Client: The target is a resolvase/invertase-type recombinase catalytic domain-containing protein from Nocardia.

Target sequence: MPPAPVSPAERTAGTPTAIGILRQDISGRHRRRDERIVEWLAQRWGYELPALLIVDDTELAPTLLLIEHIRAAAADAVIAPDREHIWPARRAVTELCDLILAGSEKTWPRGYHWPPFGYAEDELTVARPRGLTTGYRILG

Starting minibinder: SVRAALRVLRENPGLVGSGAIDEALRLYREIKRLPRDSPEFQRKARRLLQVYQEAKRAAEAAQ

Backbone model:
């Protein structure tokens, strides 16, 4: 009778890893606050945070940049300050790892079943907190 | 145009769940190094959009 099918490589995982991300055009003058929110959640929830991506409007494909970093770090999660920073990429992120919003402390786990494509109007109704200088709109 | 096409790529449903992600990342790395008005940039960006569209159709068919 062969031994149990558990592979020799099945070991307790070490400290989980997260990739942070924020959009400069959303944060505006609050970029440092948003960086701190991400860093503090990572520390408080016990994630190593090898990178915090600050994406501006010169980036050709922010989601592909993020996927590149997720795969390179074997990340367990992506942490963004709030949904405006990450929402177009949410489906791609959760196919690879958890998605965490640091401000609201909400998590969508890897494998989350989002509503079918065609509910994009819900993204257009995301309220921007009063007092922030930038808006985020999805028109495609 | 190419800028509009790249904006569409921001919403990559289905790309990760297919073998297309490696091709998409390879194309992305290549186009980052090209002048945006060059024929090579436009051809590769168009191919990247095509990869995205194929992955999107596959994801929608699986719903």
């Amino acid at each position: 009778m062969p031994p149990a099918p558990v592979s020799p490589a099945e070991r307790t995982a070490g400290t989980p890893t997260a990739i942070g991300i924020l959009r400069q055009d959303i944060s505006g003058r609050h970029r440092r606050r948003d960086e701190r929110i991400v860093e503090w959640l990572a520390q408080r929830w016990g994630y190593e945070l090898p990178a915090l991506l600050i994406v501006d409007d010169t980036e050709l494909a922010p989601t592909l940049l993020l996927i590149e970093h997720i795969r390179a770090a074997a990340a367990d999660a992506v942490i963004a300050p709030d949904r405006e920073h990450i929402w177009p990429a949410r489906r791609a992120v959760t196919e690879l790892c958890d998605l965490i919003l640091a401000g609201s402390e909400k998590t969508w786990p890897r494998g989350y079943h989002w509503p079918p494509f065609g509910y994009a109007e819900d993204e257009l109704t995301v309220a921007r907190p009063r007092g922030l200088t930038t808006g985020y709109r999805i028109l495609g | 145009s190419v800028r509009a096409a790249l904006r569409v790529l921001r919403e990559n449903p289905g790309l990760v769940g297919s073998g297309a992600i490696d091709e998409a990342l390879r194309l992305y790395r290549e186009i980052k190094r090209l002048p945006r008005d060059s024929p090579e940039f436009q051809r590769k960006a168009r191919r990247l959009l095509q990869v995205y569209q194929e992955a999107k159709r596959a994801a929608e068919a699986a719903q």

Consultant: The structures, and every rise, fall or standstill in binding, are computed rather than measured.

Client: What does the binder do with glutamine in place of Glu11 and phenylalanine in place of Tyr28?

Consultant: Computed binding goes down. Glu11, in helix 1, rests on target Pro88. Tyr28, in helix 3, hydrogen-bonds to target Glu59 and covers Ala61, Leu64 and Leu65. The variant has no reliable placement, so the cause is unclear. The starting design remains the template, the best so far, on which each step builds.

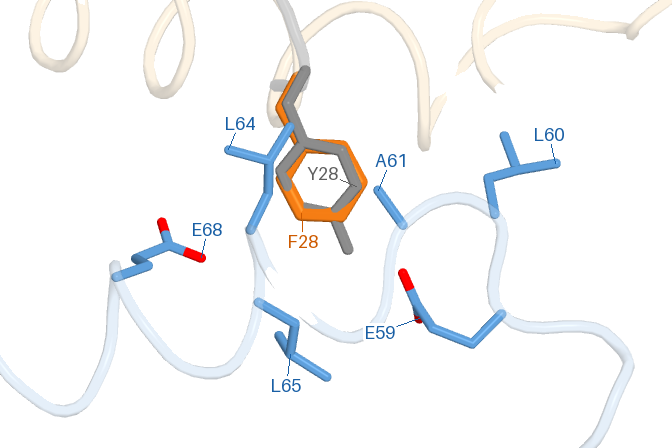
Phenylalanine (orange) in place of Tyr28 (gray), near target Glu59, Ala61, Leu64 and Leu65 (blue). In every panel, a dashed line is a polar contact in that particular model; a bond that most other predictions lack is treated as absent in the text.

Client: And proline in place of Tyr28, with alanine in place of Ile31?

Consultant: These are predicted to weaken binding greatly, and no dependable complex emerges. Proline probably disrupts helix 3, while alanine shortens a side chain that meets target Leu60.

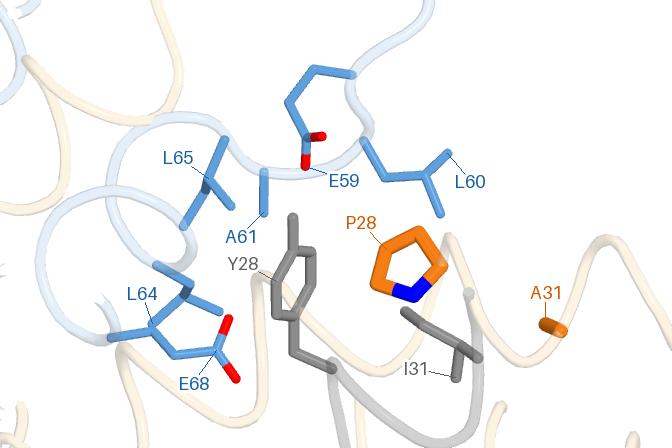
Proline in place of Tyr28 and alanine in place of Ile31, overlaid on the earlier pose near target Leu60 and Leu64.

Client: What about phenylalanine in place of both Tyr28 and Tyr52?

Consultant: Computed binding goes up sharply, and this becomes the template. The binder shifts, and Phe28 gives up target Glu59 but keeps Ala61, Leu64 and Leu65. In helix 4, Phe52 grazes target Leu64, where tyrosine had no lasting contact. Rings without hydroxyls may suit this nonpolar patch, though Phe28 also features in the first step, and neither change earns the credit alone.

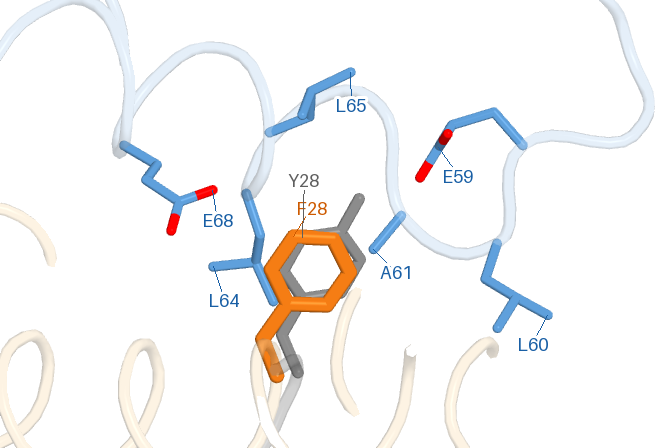
Phenylalanine in place of Tyr28, beside target Ala61, Leu64 and Leu65.

Client: Next, glutamate in place of Leu9 and leucine in place of Phe28?

Consultant: Computed binding drops steeply. Position 9, in helix 1, loses its light touch on target Thr63, Leu64 and Ile67, and the binder moves, its Leu28 missing target Leu65. A charge beside nonpolar surface and a smaller side chain could both cost.

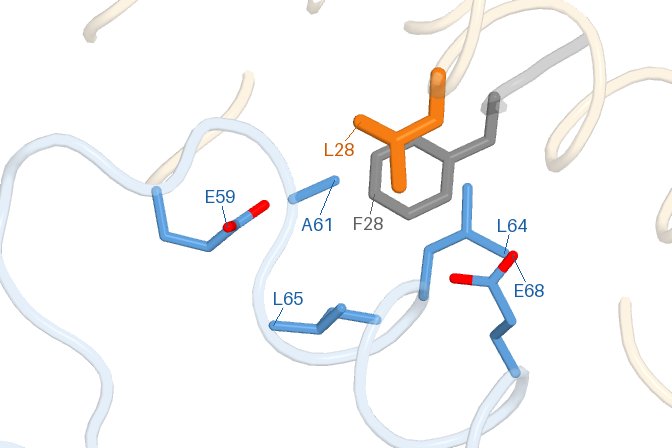
Leucine in place of Phe28, with target Ala61, Leu64 and Leu65.

Client: How about tyrosine in place of both Arg10 and Asp22?

Consultant: That is predicted to weaken binding. Tyr10, in helix 1, keeps arginine's contacts with target Pro88 and Phe117. In helix 3, Tyr22 trades a salt bridge to target Arg71 for a hydrogen bond and packing, so the lost charge pairing is a plausible cause.

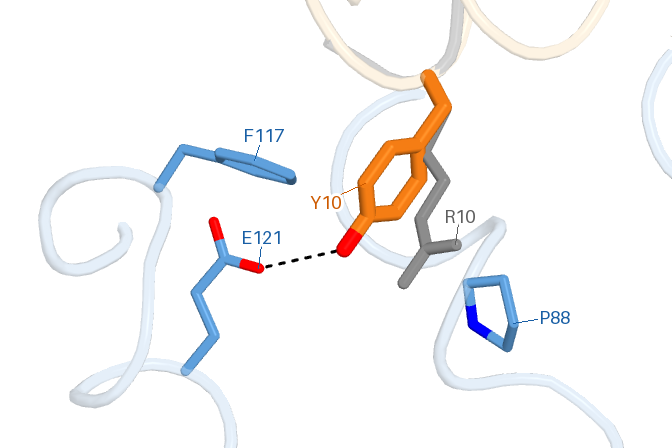
Tyrosine in place of Arg10, near target Pro88 and Phe117.

Client: Methionine in place of Pro13, and isoleucine in place of Leu25?

Consultant: Computed binding goes far down, with no trustworthy pose. In the template, Pro13 of helix 2 meets target Arg91, and Leu25 of helix 3 lies against target Leu64, Glu68 and Arg71. Losing proline's rigidity or adding a branch beside the backbone might spoil the fit.

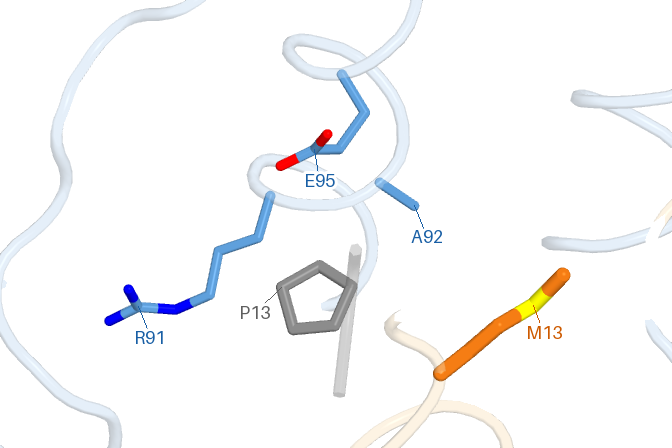
Methionine in place of Pro13, overlaid on the earlier pose near target Arg91, Ala92 and Glu95.

Client: What follows from tyrosine in place of Pro13 and tryptophan in place of Phe28?

Consultant: A large fall in computed binding. Tyr13 leaves target Arg91 and only skims Pro88. Trp28 adds target Glu68 to the ring's partners, but the binder shifts and its Leu6 loses target Ala61 and Leu64. The extra bulk may unseat helix 1.

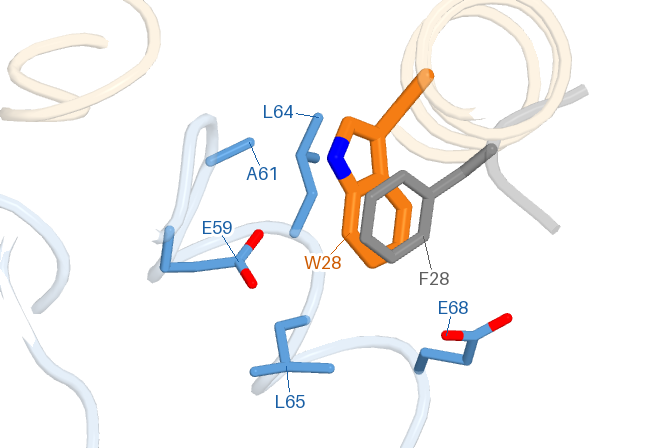
Tryptophan in place of Phe28, by target Leu64, Leu65 and Glu68.

Client: And asparagine in place of Leu25 alone?

Consultant: It is predicted to weaken binding severely, leaving the binder's position uncertain. A small polar amide probably cannot replace leucine against target Leu64 and the hydrocarbon stems of Glu68 and Arg71.

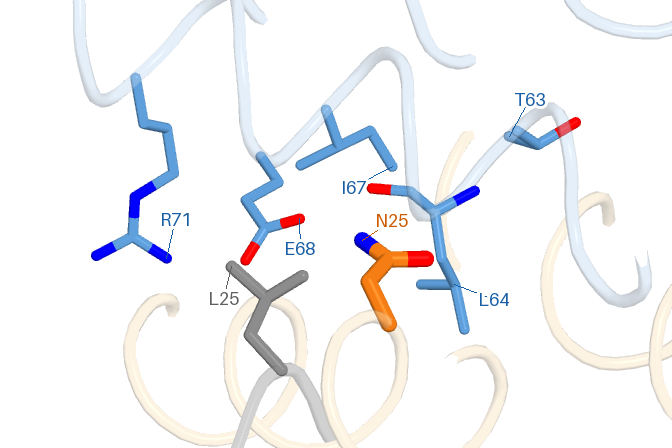
Asparagine in place of Leu25, overlaid on the earlier pose beside target Leu64, Glu68 and Arg71.

Client: What of glutamate in place of Leu6 and phenylalanine in place of Arg10?

Consultant: Computed binding goes up, and both helix 1 changes enter the template. Leu6 simply lay against target Ala61 and Leu64, whereas Glu6 hydrogen-bonds to the target's Thr63 side chain and the backbone of Thr63 and Leu64. These sit at the start of a helix, where exposed amide groups welcome a carboxylate. Phe10 retains target Pro88 and Phe117, and its share of the gain is unknown.

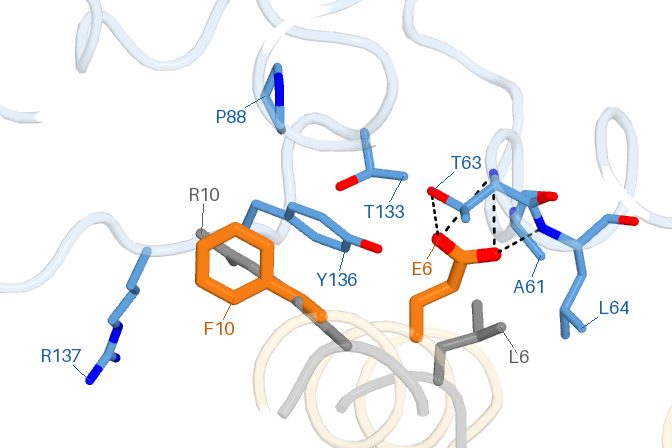
Glutamate in place of Leu6 and phenylalanine in place of Arg10, with target Thr63, Leu64 and Pro88.

Client: Then lysine in place of Leu9, with leucine in place of Phe10?

Consultant: Computed binding falls heavily. Lys9 leaves target Thr63 and Leu64 for Pro62 and a backbone hydrogen bond with Leu60. In the shifted binder, Leu10 has no stable partner and Glu6 loses its bond to the target's Thr63 backbone. A charge at position 9 may be hard to accommodate.

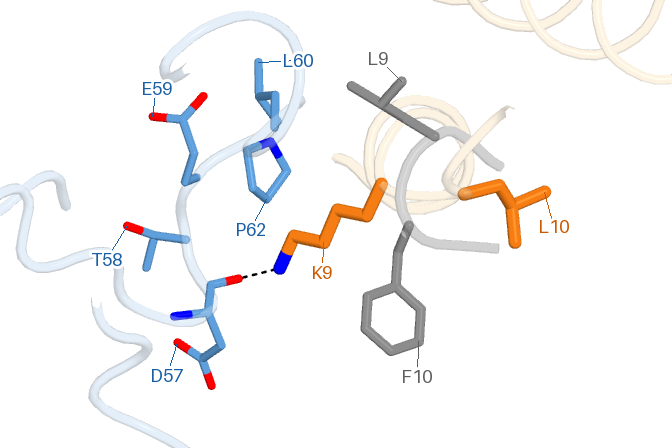
Lysine in place of Leu9 and leucine in place of Phe10, near target Leu60 and Pro62, with the old binder overlaid on the new pose.

Client: Tyrosine in place of Glu6, and tryptophan in place of Phe10?

Consultant: The pair is predicted to weaken binding markedly. The binder moves, and Trp10 finds target Arg23, Pro62, Pro88 and Ala89, but Tyr6 makes none of glutamate's hydrogen bonds. Broader packing apparently cannot compensate.

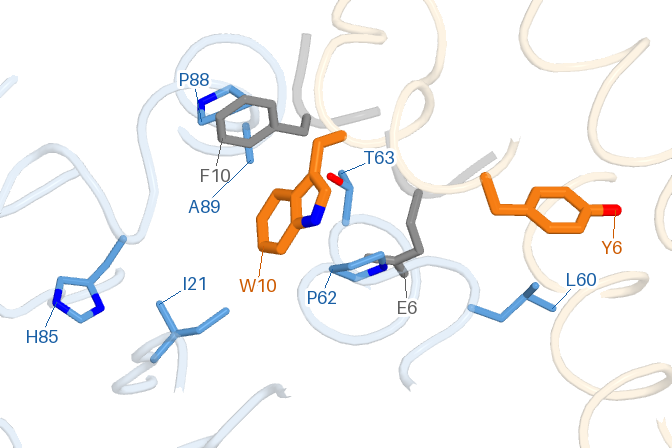
Tyrosine in place of Glu6 and tryptophan in place of Phe10, near target Pro62, Thr63 and Pro88, with the old binder overlaid on the new pose.

Client: How does lysine in place of Glu6 fare with isoleucine in place of Leu25?

Consultant: Computed binding goes down a long way. As the binder repositions, Lys6 bonds to the backbone of target Asp57 instead of Thr63 and Leu64, and Ile25 keeps target Arg71 but loses Ile67 and Glu68. A positive charge should suit the helix start poorly, though either change could be responsible.

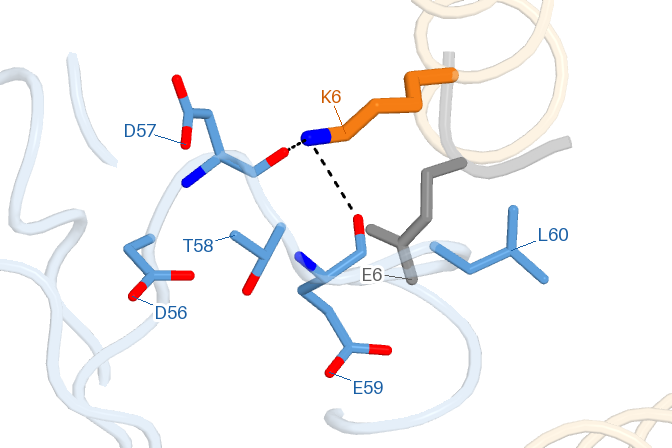
Lysine in place of Glu6, near target Asp57, with the old binder overlaid on the new pose.

Client: And tyrosine in place of Phe10, with serine in place of Phe52?

Consultant: This step is predicted to weaken binding substantially. Tyr10 only brushes target Pro88 and Phe117, where phenylalanine sat closely, and Ser52 loses target Leu64. Both add polarity where nonpolar surface seems useful.

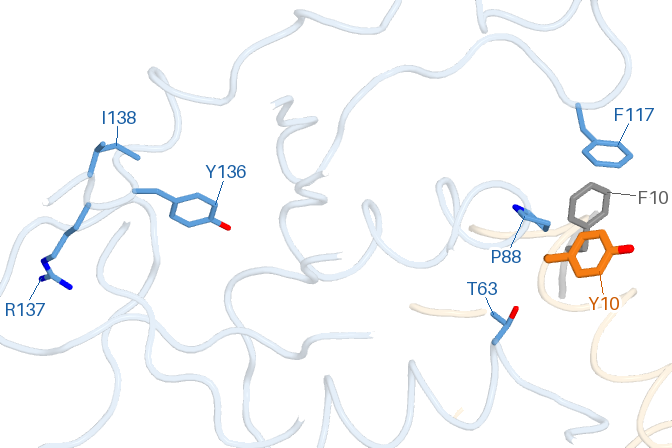
Tyrosine in place of Phe10, with target Thr63, Pro88 and Phe117.

Client: Glutamine in place of Ile21, and proline in place of Leu48?

Consultant: Computed binding plunges, and the binder cannot be placed with confidence. Ile21, in helix 3, ordinarily meets target Ile67, and Leu48 meets target Leu64. Glutamine may spoil a nonpolar contact, and proline may break helix 4.

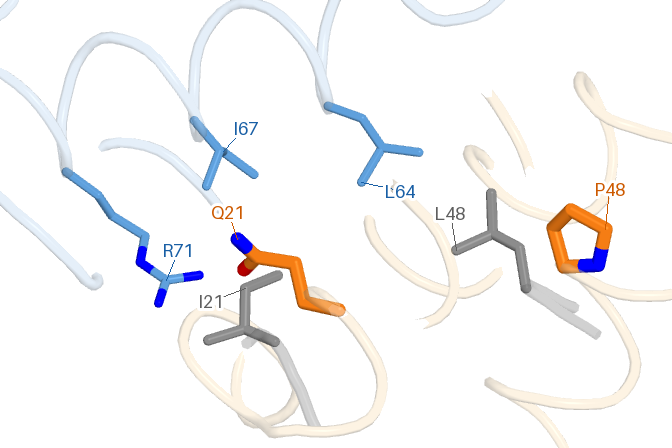
Glutamine in place of Ile21 and proline in place of Leu48, with target Leu64 and Ile67.

Client: What about aspartate in place of Glu6?

Consultant: It is predicted to strengthen binding, and joins the template. Asp6 keeps the hydrogen bonds to target Thr63 and Leu64 while leaving Pro62. Binder Phe10 exchanges target Phe117 for Thr63, and binder Leu25 regains target Leu64. The shorter side chain may hold the same bonds with less flexibility to surrender.

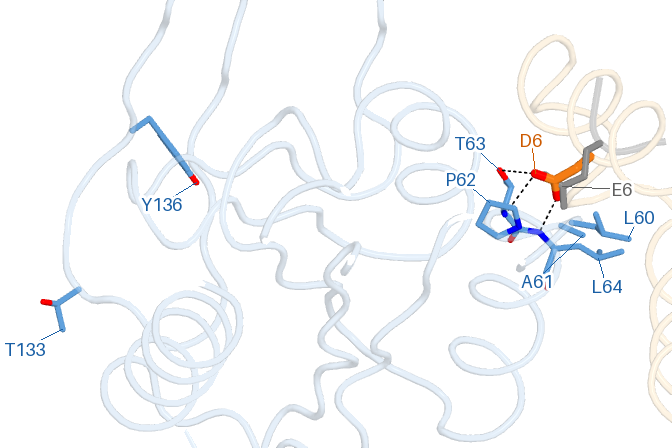
Aspartate in place of Glu6, beside target Ala61, Thr63 and Leu64.

Client: And leucine in place of Phe10, by itself?

Consultant: Computed binding holds about level, so the template keeps Phe10. Leu10 preserves contact with target Thr63 and Pro88 and adds Ala89. A ring seems unnecessary here, which casts suspicion on Lys9 in the earlier pairing, although that template carried Glu6.

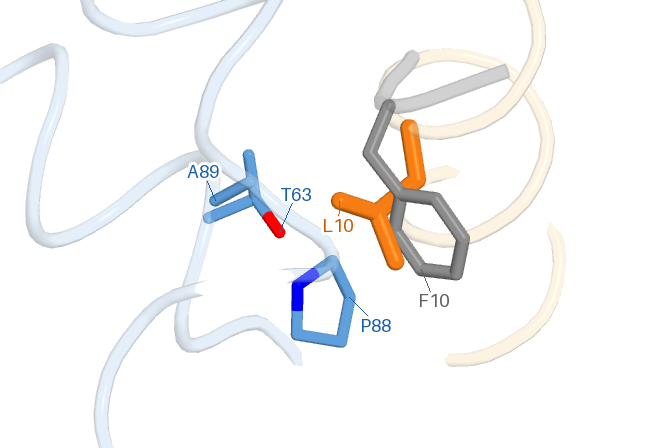
Leucine in place of Phe10, near target Thr63, Pro88 and Ala89.

Client: Tyrosine in place of Leu9, with valine in place of Leu25?

Consultant: Computed binding goes down sharply. Tyr9 loses target Thr63 and Leu64, while Val25 keeps target Glu68 but misses Leu64 and Arg71. Tyrosine may be too bulky and valine too short.

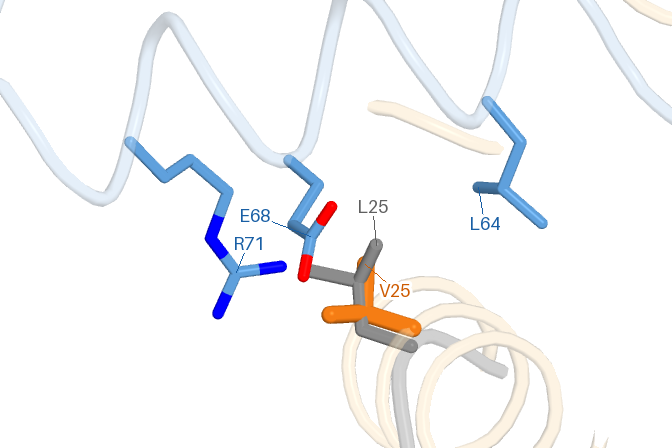
Valine in place of Leu25, with target Leu64, Glu68 and Arg71.

Client: What about asparagine in place of Glu11 and lysine in place of Phe41?

Consultant: They are predicted to weaken binding. Position 11 grazes target Phe117 either way, and position 41, in helix 4, loses a faint touch on target Leu60. Binder Arg36 also loses its hydrogen bond to the backbone of target Thr58, but the changed residues' own contacts explain little.

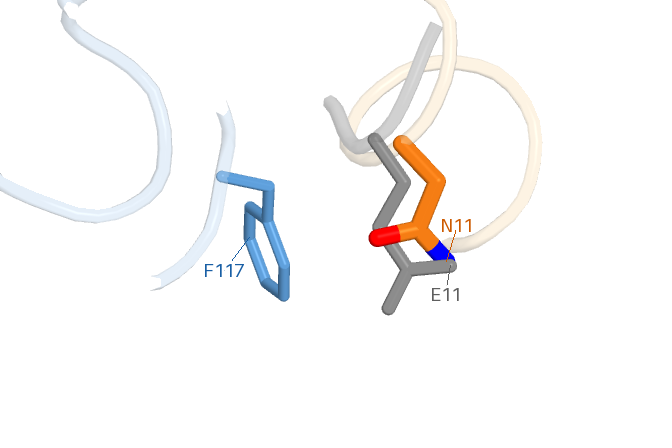
Asparagine in place of Glu11, near target Phe117.

Client: Which design comes out best?

Consultant: The one with aspartate in place of Leu6 and phenylalanine in place of Arg10, Tyr28 and Tyr52. Its computed binding is far above the starting design's, and its interface is confidently predicted.

Its sequence: SVRAADRVLFENPGLVGSGAIDEALRLFREIKRLPRDSPEFQRKARRLLQVFQEAKRAAEAAQ

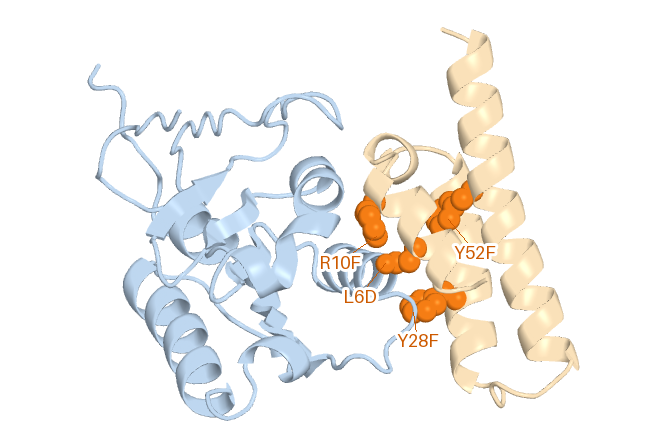
The whole final complex, with the target pale blue, the binder pale orange and side chains that differ from the start as orange spheres.

Client: So what does this target want from a binder?

Consultant: The predictions favor a carboxylate at binder position 6, preferably aspartate, to cap the target helix at Thr63 and Leu64. They favor nonpolar side chains around target Leu64, supplied by binder Leu9, Leu25, Phe28 and Leu48, with phenylalanine or leucine at position 10 against target Pro88. Binder Val16 and Ile21 extend that surface over target Ile67, and binder Asp22 and Lys32 form salt bridges with target Arg71 and Glu68, although positions 16 and 32 are never varied.

The clearest thing to avoid is asparagine in place of Leu25, and every variant lacking that leucine has much lower computed binding. Other warnings come from paired changes and are less certain: lysine or tyrosine at position 6, a charge or large ring at 9, replacing Pro13, leucine or tryptophan at 28, and proline within helix 3 or 4.